Designing an antibody Fv against a Gp138 N-terminal domain protein

The starting design is an antibody Fv, with heavy (HC) and light (LC) variable domains, modelled against a phage protein Gp138 N-terminal domain-containing protein from Devosiaceae. Nothing here is measured in an assay: all structures and effects on binding are computed.

Target: MAIEKFDYTEAARDAAELLQEFGQIGAIRRFTEVPGPDEFTPGTQVEVDYPIIVAVLPIDLQNVGRDMDGTLIKADDKQLLISPDAAALKPTTTDLVLIDGAFAGASYVGGTIYSLVRCNALAPAGRVVLYDAVGTR

Starting design: VH: EVQLVQSGAEVKKPGASVKVSCKASGYTYTKDYTYWVRQAPGQGLEWIGEIDSDDGETNFNEKFKSRATLTVDTSTSTAYLELSSLRSEDTAVYYCARDYWMQYWGQGTLVTVSS VL: DIQMTQSPSSLSASVGDRVTITCKASQNGLIFVAWFQQKPGKAPKGLIYSTFFLESGVPSRFSGSGSGTDFTLTISSLQPEDFATYYCQQATWPPVTFGQGTKVEIK

The two are predicted to dock like this:
């Protein structure tokens, strides 16, 4: 229903403005299963780095501590605003987020690695446009 | 090595509906969407929408949202676009595409809308 | 909506030339741009994703660059098989939008 989405629209606009001002090219590092070269070789997990736009912001100190789900948010955690290029690339709490490095070919090298402890989609008018996440070191 | 095979050309009258199929075969690493794009004769590419092959989540161009339906049949690896209330300006080649960044495209389905 | 405007609309070049096609976004924003090749009578084929990265199987003479509102596809040494129309695309901010295309003709 279109009327139920106005709050999400404003939050998504605010996050988009922050991404535009503070964003950098980062990566989602995901372990992806790759099938073996033939039927006799089991598949392996490989590390794949997916380019994203990410802004790194200080955590809101009001959110430090355990949330209703028991997730611990620490004062030195970061808020991560994430815009993946493809809608199907949906960050999850099993992904790593890499910042302040650079791609060397297909691999993101250097920089800082965050684990996601929370990841919320911002979906104005029902369309996911970006993610508001909490990253921990 | 991913191949997308679409259903054949269709001729429709204004006000009718059309359903275009897109069957995928081959192997890919990625969990991805099926994307739908059309190209009117002599024109560029226009995004219609996309559907997640796993959970059926859809995103639409607002221009088509009231008339377009996207579905998937995971047992046959086939995605479908249904476009209703056809108009002459809907005459186009309709493409499906896959991969996170639309690397793989079907051969296209010409839909002609004429009286 | 973010409109993508390509330049030039067409060009002619000789085999071996360096060809540059530009794509400009209508709004200031941080976006990723993809590039597609379409030969006459054929479906488009992906070349570049996320502004910089070659799709699998794409020759290394193709490269992408850009930031902000200005993006570039470069063919470092044009080959006869590169005669085609090229489209840029953004999908970072819905709706997905394509440039109007750049037709590359080989002399």
């Amino acid at each position: 229903m279109a009327i139920e989405k106005f709050d999400y629209t404003e939050a998504a606009r605010d996050a988009a403005e922050l991404l535009q001002e503070f964003g950098q090219i980062g990566a989602i590092r995901r372990f992806t299963e790759v099938p073996g070269p033939d039927e006799f070789t089991p598949g392996t997990q490989v590390e794949v780095d997916y380019p994203i736009i990410v802004a790194v912001l200080p955590i809101d100190l009001q959110n430090v501590g355990r949330d209703m789900d028991g997730t611990l948010i620490k004062a030195d955690d970061k808020q991560l605003l994430i815009s993946p290029d493809a809608a199907a690339l949906k960050p999850t709490t099993t992904d790593l987020v890499l910042i302040d490095g650079a791609f060397a070919g297909a691999s993101y090298v250097g920089g800082t690695i965050y684990s996601l402890v929370r990841c919320n989609a911002l979906a104005p008018a029902g369309r996911v446009v970006l993610y508001d996440a909490v990253g921990t070191r | 090595e991913v191949q997308l095979v679409q259903s054949g050309a269709e001729v429709k009258k204004p006000g009718a509906s059309v359903k275009v199929s897109c069957k995928a075969s081959g192997y890919t690493y990625t969990k991805d969407y099926t994307y739908w794009v059309r190209q009117a004769p002599g024109q560029g590419l226009e995004w219609i929408g996309e559907i997640d092959s796993d959970d059926g989540e859809t995103n639409f161009n607002e221009k088509f949202k009231s008339r377009a339906t996207l579905t998937v049949d995971t047992s046959t690896s086939t995605a479908y676009l249904e476009l209703s209330s056809l108009r002459s300006e809907d005459t186009a080649v309709y493409y499906c595409a896959r991969d996170y960044w639309m690397q793989y495209w079907g051969q296209g389905t010409l839909v002609t809308v004429s009286s | 909506d973010i409109q993508m405007t390509q330049s030039p609309s067409s060009l002619s070049a000789s085999v071996g030339d360096r060809v540059t096609i530009t794509c400009k976004a209508s709004q200031n924003g941080l976006i990723f741009v993809a590039w597609f090749q379409q030969k006459p009578g054929k479906a488009p084929k992906g070349l570049i994703y996320s502004t910089f990265f070659l799709e699998s199987g794409v020759p290394s003479r193709f490269s992408g660059s850009g930031s902000g509102t200005d993006f570039t596809l470069t063919i470092s040494s044009l080959q006869p098989e590169d005669f085609a129309t090229y489209y840029c695309q953004q999908a970072t901010w819905p709706p997905v939008t394509f440039g109007q295309g750049t037709k590359v003709e080989i002399k």

Numbering is sequential along each chain, without an antibody scheme. LC F32, F52 and F53 cover a hydrophobic patch formed by target I25, P51, I52, I53 and F103. Nearby, LC S50 and HC W101 hydrogen-bond to target D85, and HC Y100 lies against the same target loop. HC D52, D55 and E57 form salt bridges with target K90, while CDR-L3 reaches target R127 and V129.

1. What does LC P95Y do to modelled binding? Prediction: A large decline. The CDR-L3 proline only grazes target R127, yet with tyrosine the candidate cannot be placed reliably. The proline probably matters more for shaping its loop than for touching the target.

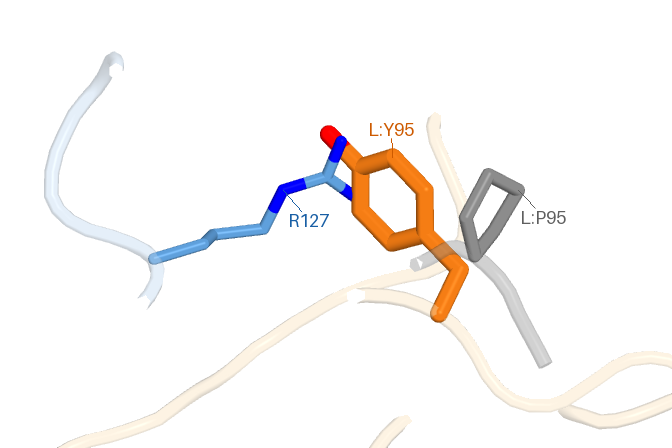
LC P95Y is laid onto the earlier pose near target R127, with the old side chain gray, the new one orange and the target blue. Each close-up shows one of several predicted models, with close polar atoms joined by dashes; the text goes by what most predictions agree on, which may be fewer bonds.

2. Is LC G29S expected to hurt or help binding? Prediction: It hurts badly. The CDR-L1 glycine has no lasting contact with the target, and the serine candidate finds no convincing pose. The contacts do not explain this loss.

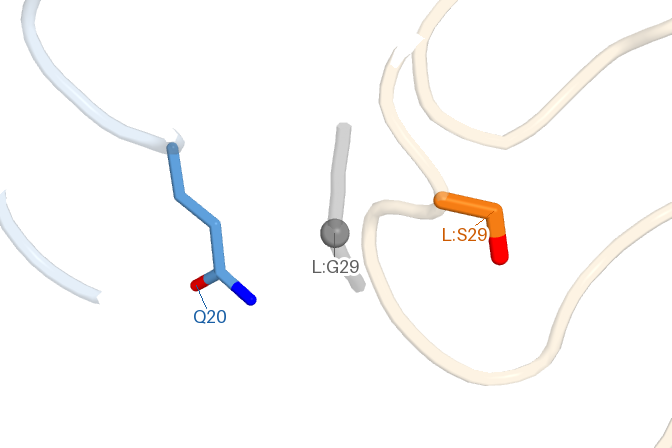
LC G29S is shown with target Q20.

3. Does HC Y33G/D52G reduce predicted binding? Prediction: Yes, it reduces it. HC Y33 in CDR-H1 rests against target A88 and K90 and hydrogen-bonds to the lysine, which also pairs with HC D52 in CDR-H2. Neither glycine holds a contact. The HC E57 salt bridge to that lysine also goes, as does HC Y29 packing against target V34. Stripping the lysine of partners is a likely cause, though the changes cannot be judged separately.

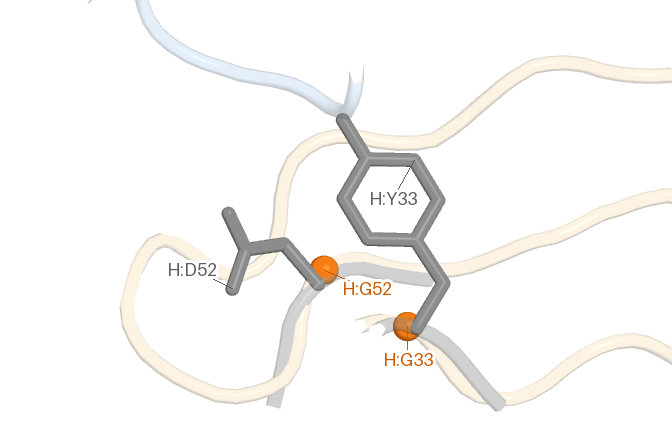
HC Y33G/D52G is shown with the old binder laid onto the new pose and no target residue close enough to draw.

4. Does LC F53P retain, exceed or fall short of the computed binding of the running best? Prediction: It falls far short. The CDR-L2 phenylalanine lies against target P51 and F103, and with proline the pose becomes uncertain. An aromatic ring suits those nonpolar partners; proline presumably gives up that packing and may also distort the loop.

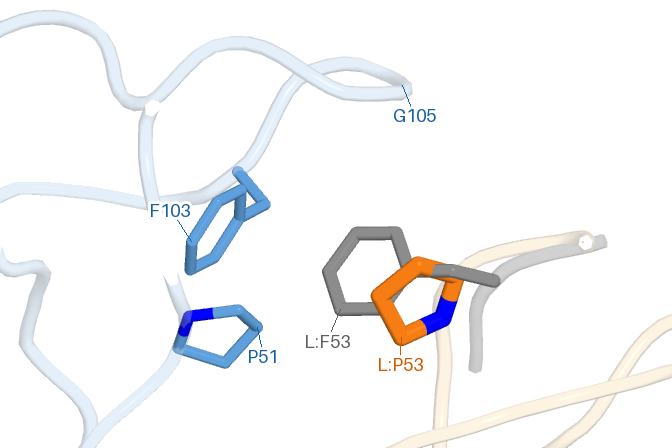
LC F53P is shown with target P51, F103 and G105.

5. Would you call HC Y100S a gain or a loss for predicted binding? Prediction: Seemingly neither; a wash. The CDR-H3 tyrosine contacts target Y50, A86, A88 and L89. With serine the pose shifts, and the position instead makes a backbone hydrogen bond to target R127. HC E50 now meets target R127 and LC W93 meets target V128, while HC Y29, E57 and W101 lose their contacts with target V34, K90 and Y50, respectively. Gains and losses appear to cancel, and the change is not kept.

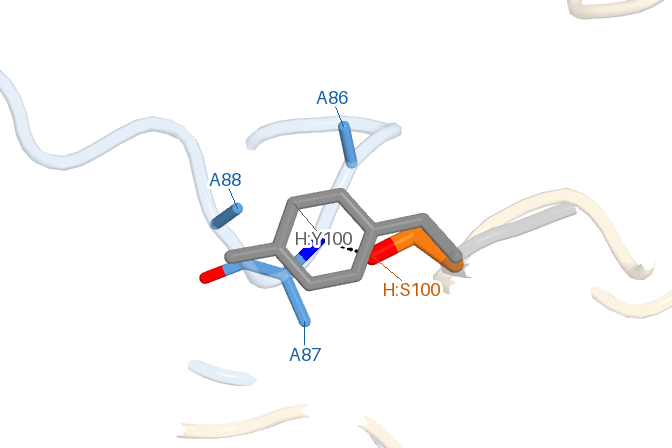
HC Y100S is shown with target A86, A87 and A88, the old binder laid onto the new pose.

6. Does LC P95T raise modelled binding? Prediction: It doesn't; it lowers it. The proline's faint contact with target R127 gives way to a candidate with no dependable placement. Threonine costs less than tyrosine does here, but losses with both a small and a large residue suggest that the loop relies on proline's backbone constraint.

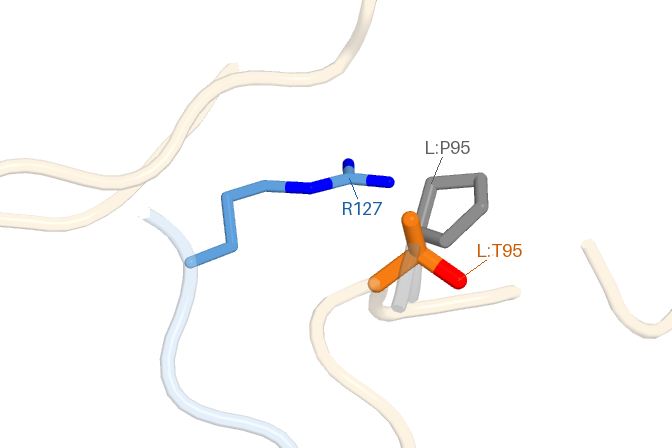
LC P95T is laid onto the earlier pose near target R127.

7. Briefly, what follows for computed binding from LC S50Y? Prediction: A steep decline. This CDR-L2 serine sits against target P51 and hydrogen-bonds to target D85. Tyrosine yields no trustworthy pose. It also has a hydroxyl, but carries it on a ring that is probably too large for the space.

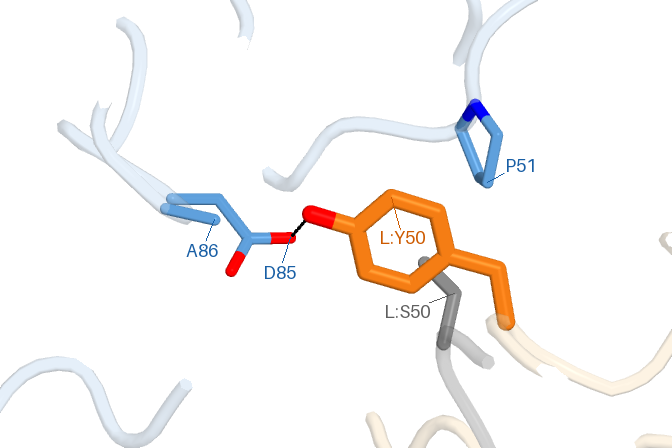
LC S50Y is shown with target P51, D85 and A86.

8. Does HC D55Q/W101T hurt or help predicted binding? Prediction: It hurts greatly. HC D55 in CDR-H2 pairs with target K90, while HC W101 in CDR-H3 leans on target Y50 and hydrogen-bonds to target D85. Glutamine removes the charge, threonine removes the broad indole ring, and the candidate has no clear way to sit. Either change, or both, could be responsible.

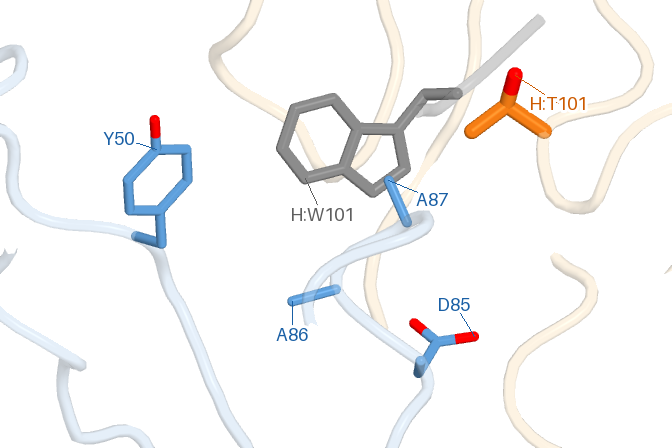
HC W101T is shown with target Y50, D85, A86 and A87.

9. Does LC G29L reduce modelled binding? Prediction: No, it increases it, and the candidate becomes the running best. Like the glycine, the leucine makes no persistent target contact. Its neighbours gain some: LC L30 reaches target Q20 in a helix, and LC I31 settles against target I25 and I53. Leucine may therefore reposition CDR-L1. Since serine does so poorly here, the benefit seems to depend on the kind of side chain that replaces glycine.

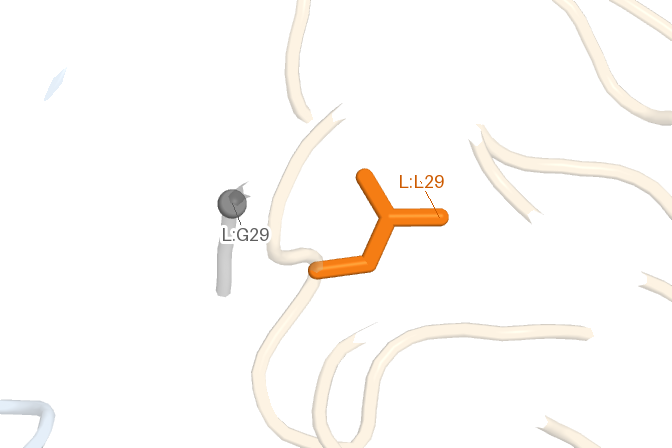
LC G29L is shown with the old binder laid onto the new pose and no target residue near enough to draw.

10. Does HC Y100P retain, exceed or fall short of the predicted binding of the running best? Prediction: It exceeds it and is carried forward. By now the tyrosine contacts target Y50, D85, A86, A88 and L89, with hydrogen bonds to D85 and the A86 backbone. Proline keeps none of these steadily, and LC T92 loses a hydrogen bond to the target D85 backbone. In exchange, HC W101 packs against target D85, and target R127 gains a salt bridge from HC E50 and a backbone hydrogen bond from LC A91. Proline may hold CDR-H3 in a shape that lets other residues fit better.

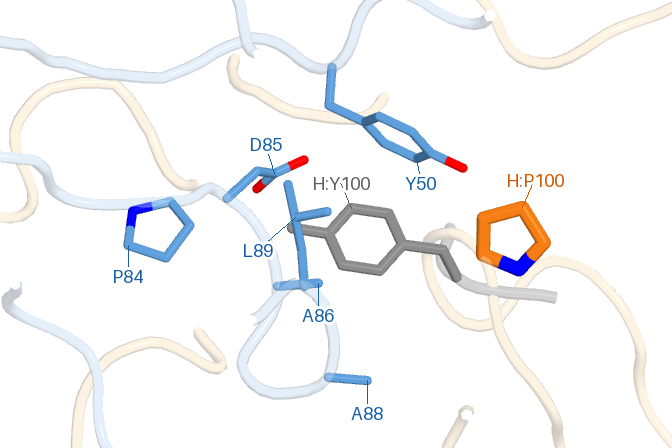
HC Y100P is shown with target Y50, P84, D85, A86, A88 and L89.

11. In your view, is HC Y35R/LC W93Y a gain or a loss for computed binding? Prediction: Seemingly a gain, and both changes join the running best. HC Y35 in CDR-H1 only brushes target R127, whereas arginine hydrogen-bonds to the backbone of target A86. In CDR-L3, tyrosine keeps the tryptophan's contact with target V129. HC D99 comes against target A87, while the HC E50 and LC A91 bonds to target R127 disappear, along with LC T92 packing against target V129. Arginine's long reach to the target loop plausibly helps, but neither change is tried alone.

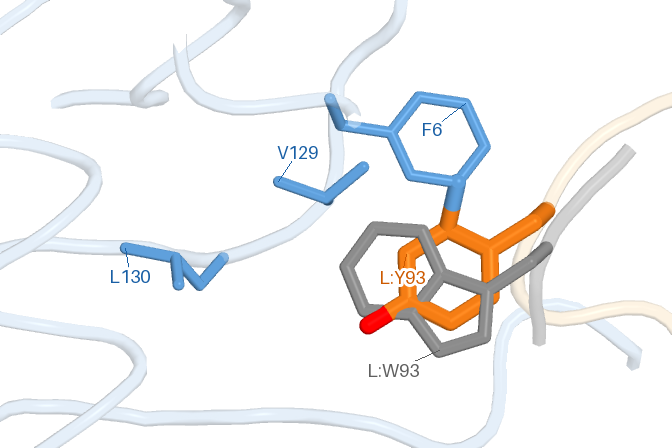
LC W93Y is shown with target F6, V129 and L130.

12. Does LC F52Y raise predicted binding? Prediction: It doesn't; binding is about flat, and phenylalanine stays. Either ring at this CDR-L2 position rests on target I25, so the added hydroxyl appears to be tolerated without contributing.

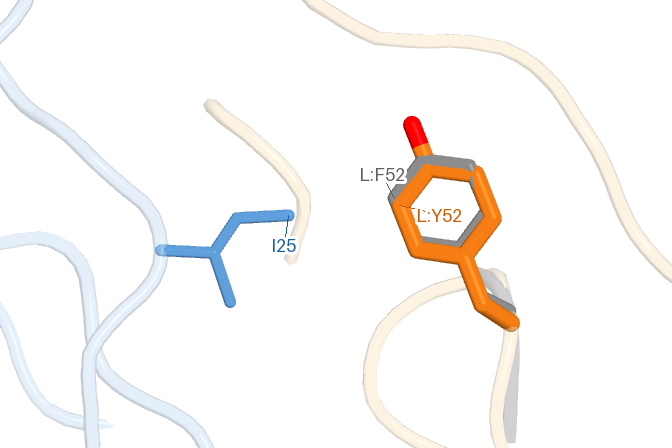
LC F52Y is shown with target I25.

13. What is the expected effect of LC Y93R on binding? Prediction: Negligible. The tyrosine touches target V129, while arginine finds no regular partner. Elsewhere, HC Y29 gains a backbone hydrogen bond to target T32 and packing against target V34 and V46. These may offset the loss, or the tyrosine's contact may matter little. The running best keeps tyrosine.

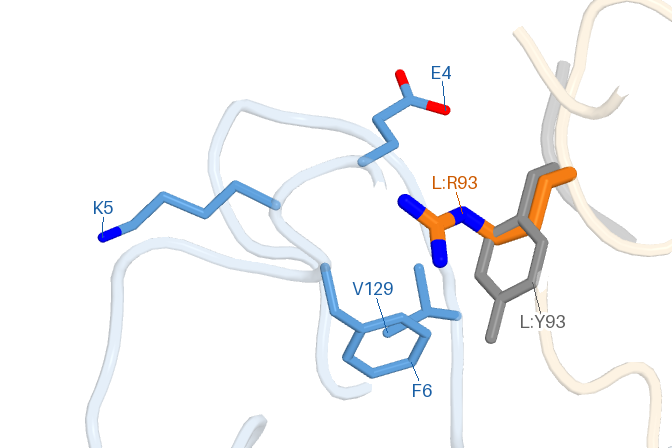
LC Y93R is shown with target E4, K5, F6 and V129.

14. Does LC S50Q hurt or help modelled binding? Prediction: It hurts severely. Serine fits against target P51 while bonding to target D85, and the glutamine candidate has no reliable pose. Glutamine can donate hydrogen bonds too, so, as with tyrosine, size is the likely obstacle.

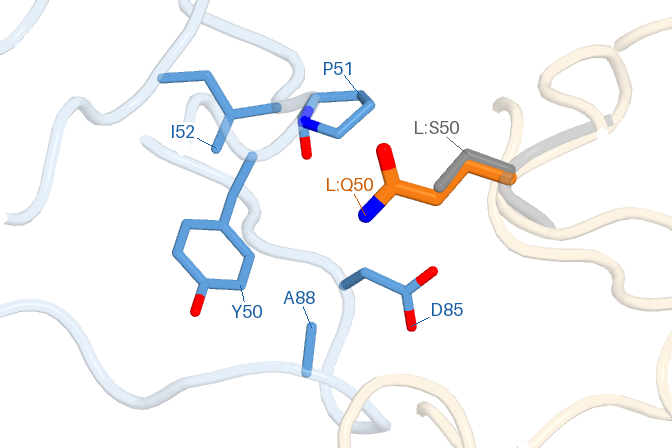
LC S50Q is laid onto the earlier pose with target Y50, P51, I52, D85 and A88.

15. Does HC D99T/LC Y49R reduce computed binding? Prediction: Yes, sharply, and the changes are dropped. HC D99 in CDR-H3 contacts target A87, and LC Y49 in the framework contacts target P51; neither replacement stays in touch with the target. The hydrogen bond from HC R35 to the target A86 backbone is lost, as is the one between the backbones of HC W101 and target A87. The hold on this target loop seems to loosen, though the blame cannot be divided between the changes.

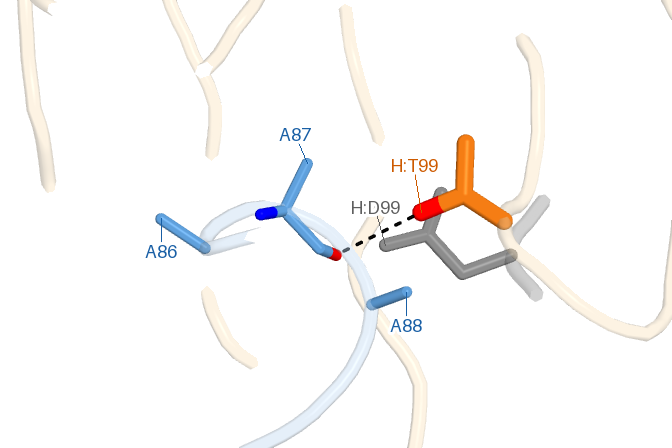
HC D99T is shown with target A86, A87 and A88.

The best design overall is candidate 11, which carries HC Y35R/Y100P and LC G29L/W93Y. It is predicted to bind far better than the start, and its interface is modelled with confidence.

Final design: VH: EVQLVQSGAEVKKPGASVKVSCKASGYTYTKDYTRWVRQAPGQGLEWIGEIDSDDGETNFNEKFKSRATLTVDTSTSTAYLELSSLRSEDTAVYYCARDPWMQYWGQGTLVTVSS VL: DIQMTQSPSSLSASVGDRVTITCKASQNLLIFVAWFQQKPGKAPKGLIYSTFFLESGVPSRFSGSGSGTDFTLTISSLQPEDFATYYCQQATYPPVTFGQGTKVEIK

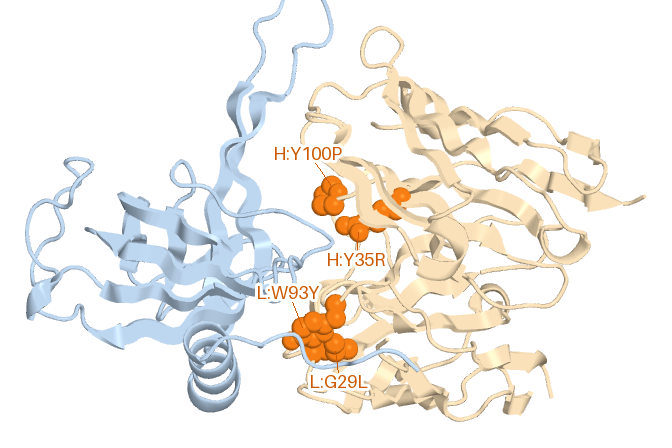
The whole final complex is shown with the target pale blue, the binder pale orange and the side chains that differ from the start as orange spheres.

Against this target, the predictions favor nonpolar cover for the strand residues I25, P51, I52, I53 and F103. LC L30, I31, F32, Y49, F52 and F53 supply it, and tyrosine serves about as well at LC 52. They favor a small hydrogen-bonding serine at LC 50 facing target D85, and a tyrosine and acidic side chains, HC Y33, D52 and E57, around target K90. Along the target loop from A86 to A88, the favored design uses hydrogen bonds to the backbone from HC R35 and W101, with packing from HC D99, P100 and W101, the tryptophan also resting on target Y50.

The predictions also favor residues that seem to act through loop shape: leucine at LC 29 and proline at LC 95 and HC 100. They argue against bulky residues at LC 50, serine at LC 29, proline at LC 53 and replacing LC P95, and against paired changes that strip the partners from target K90 or the loop leading to it.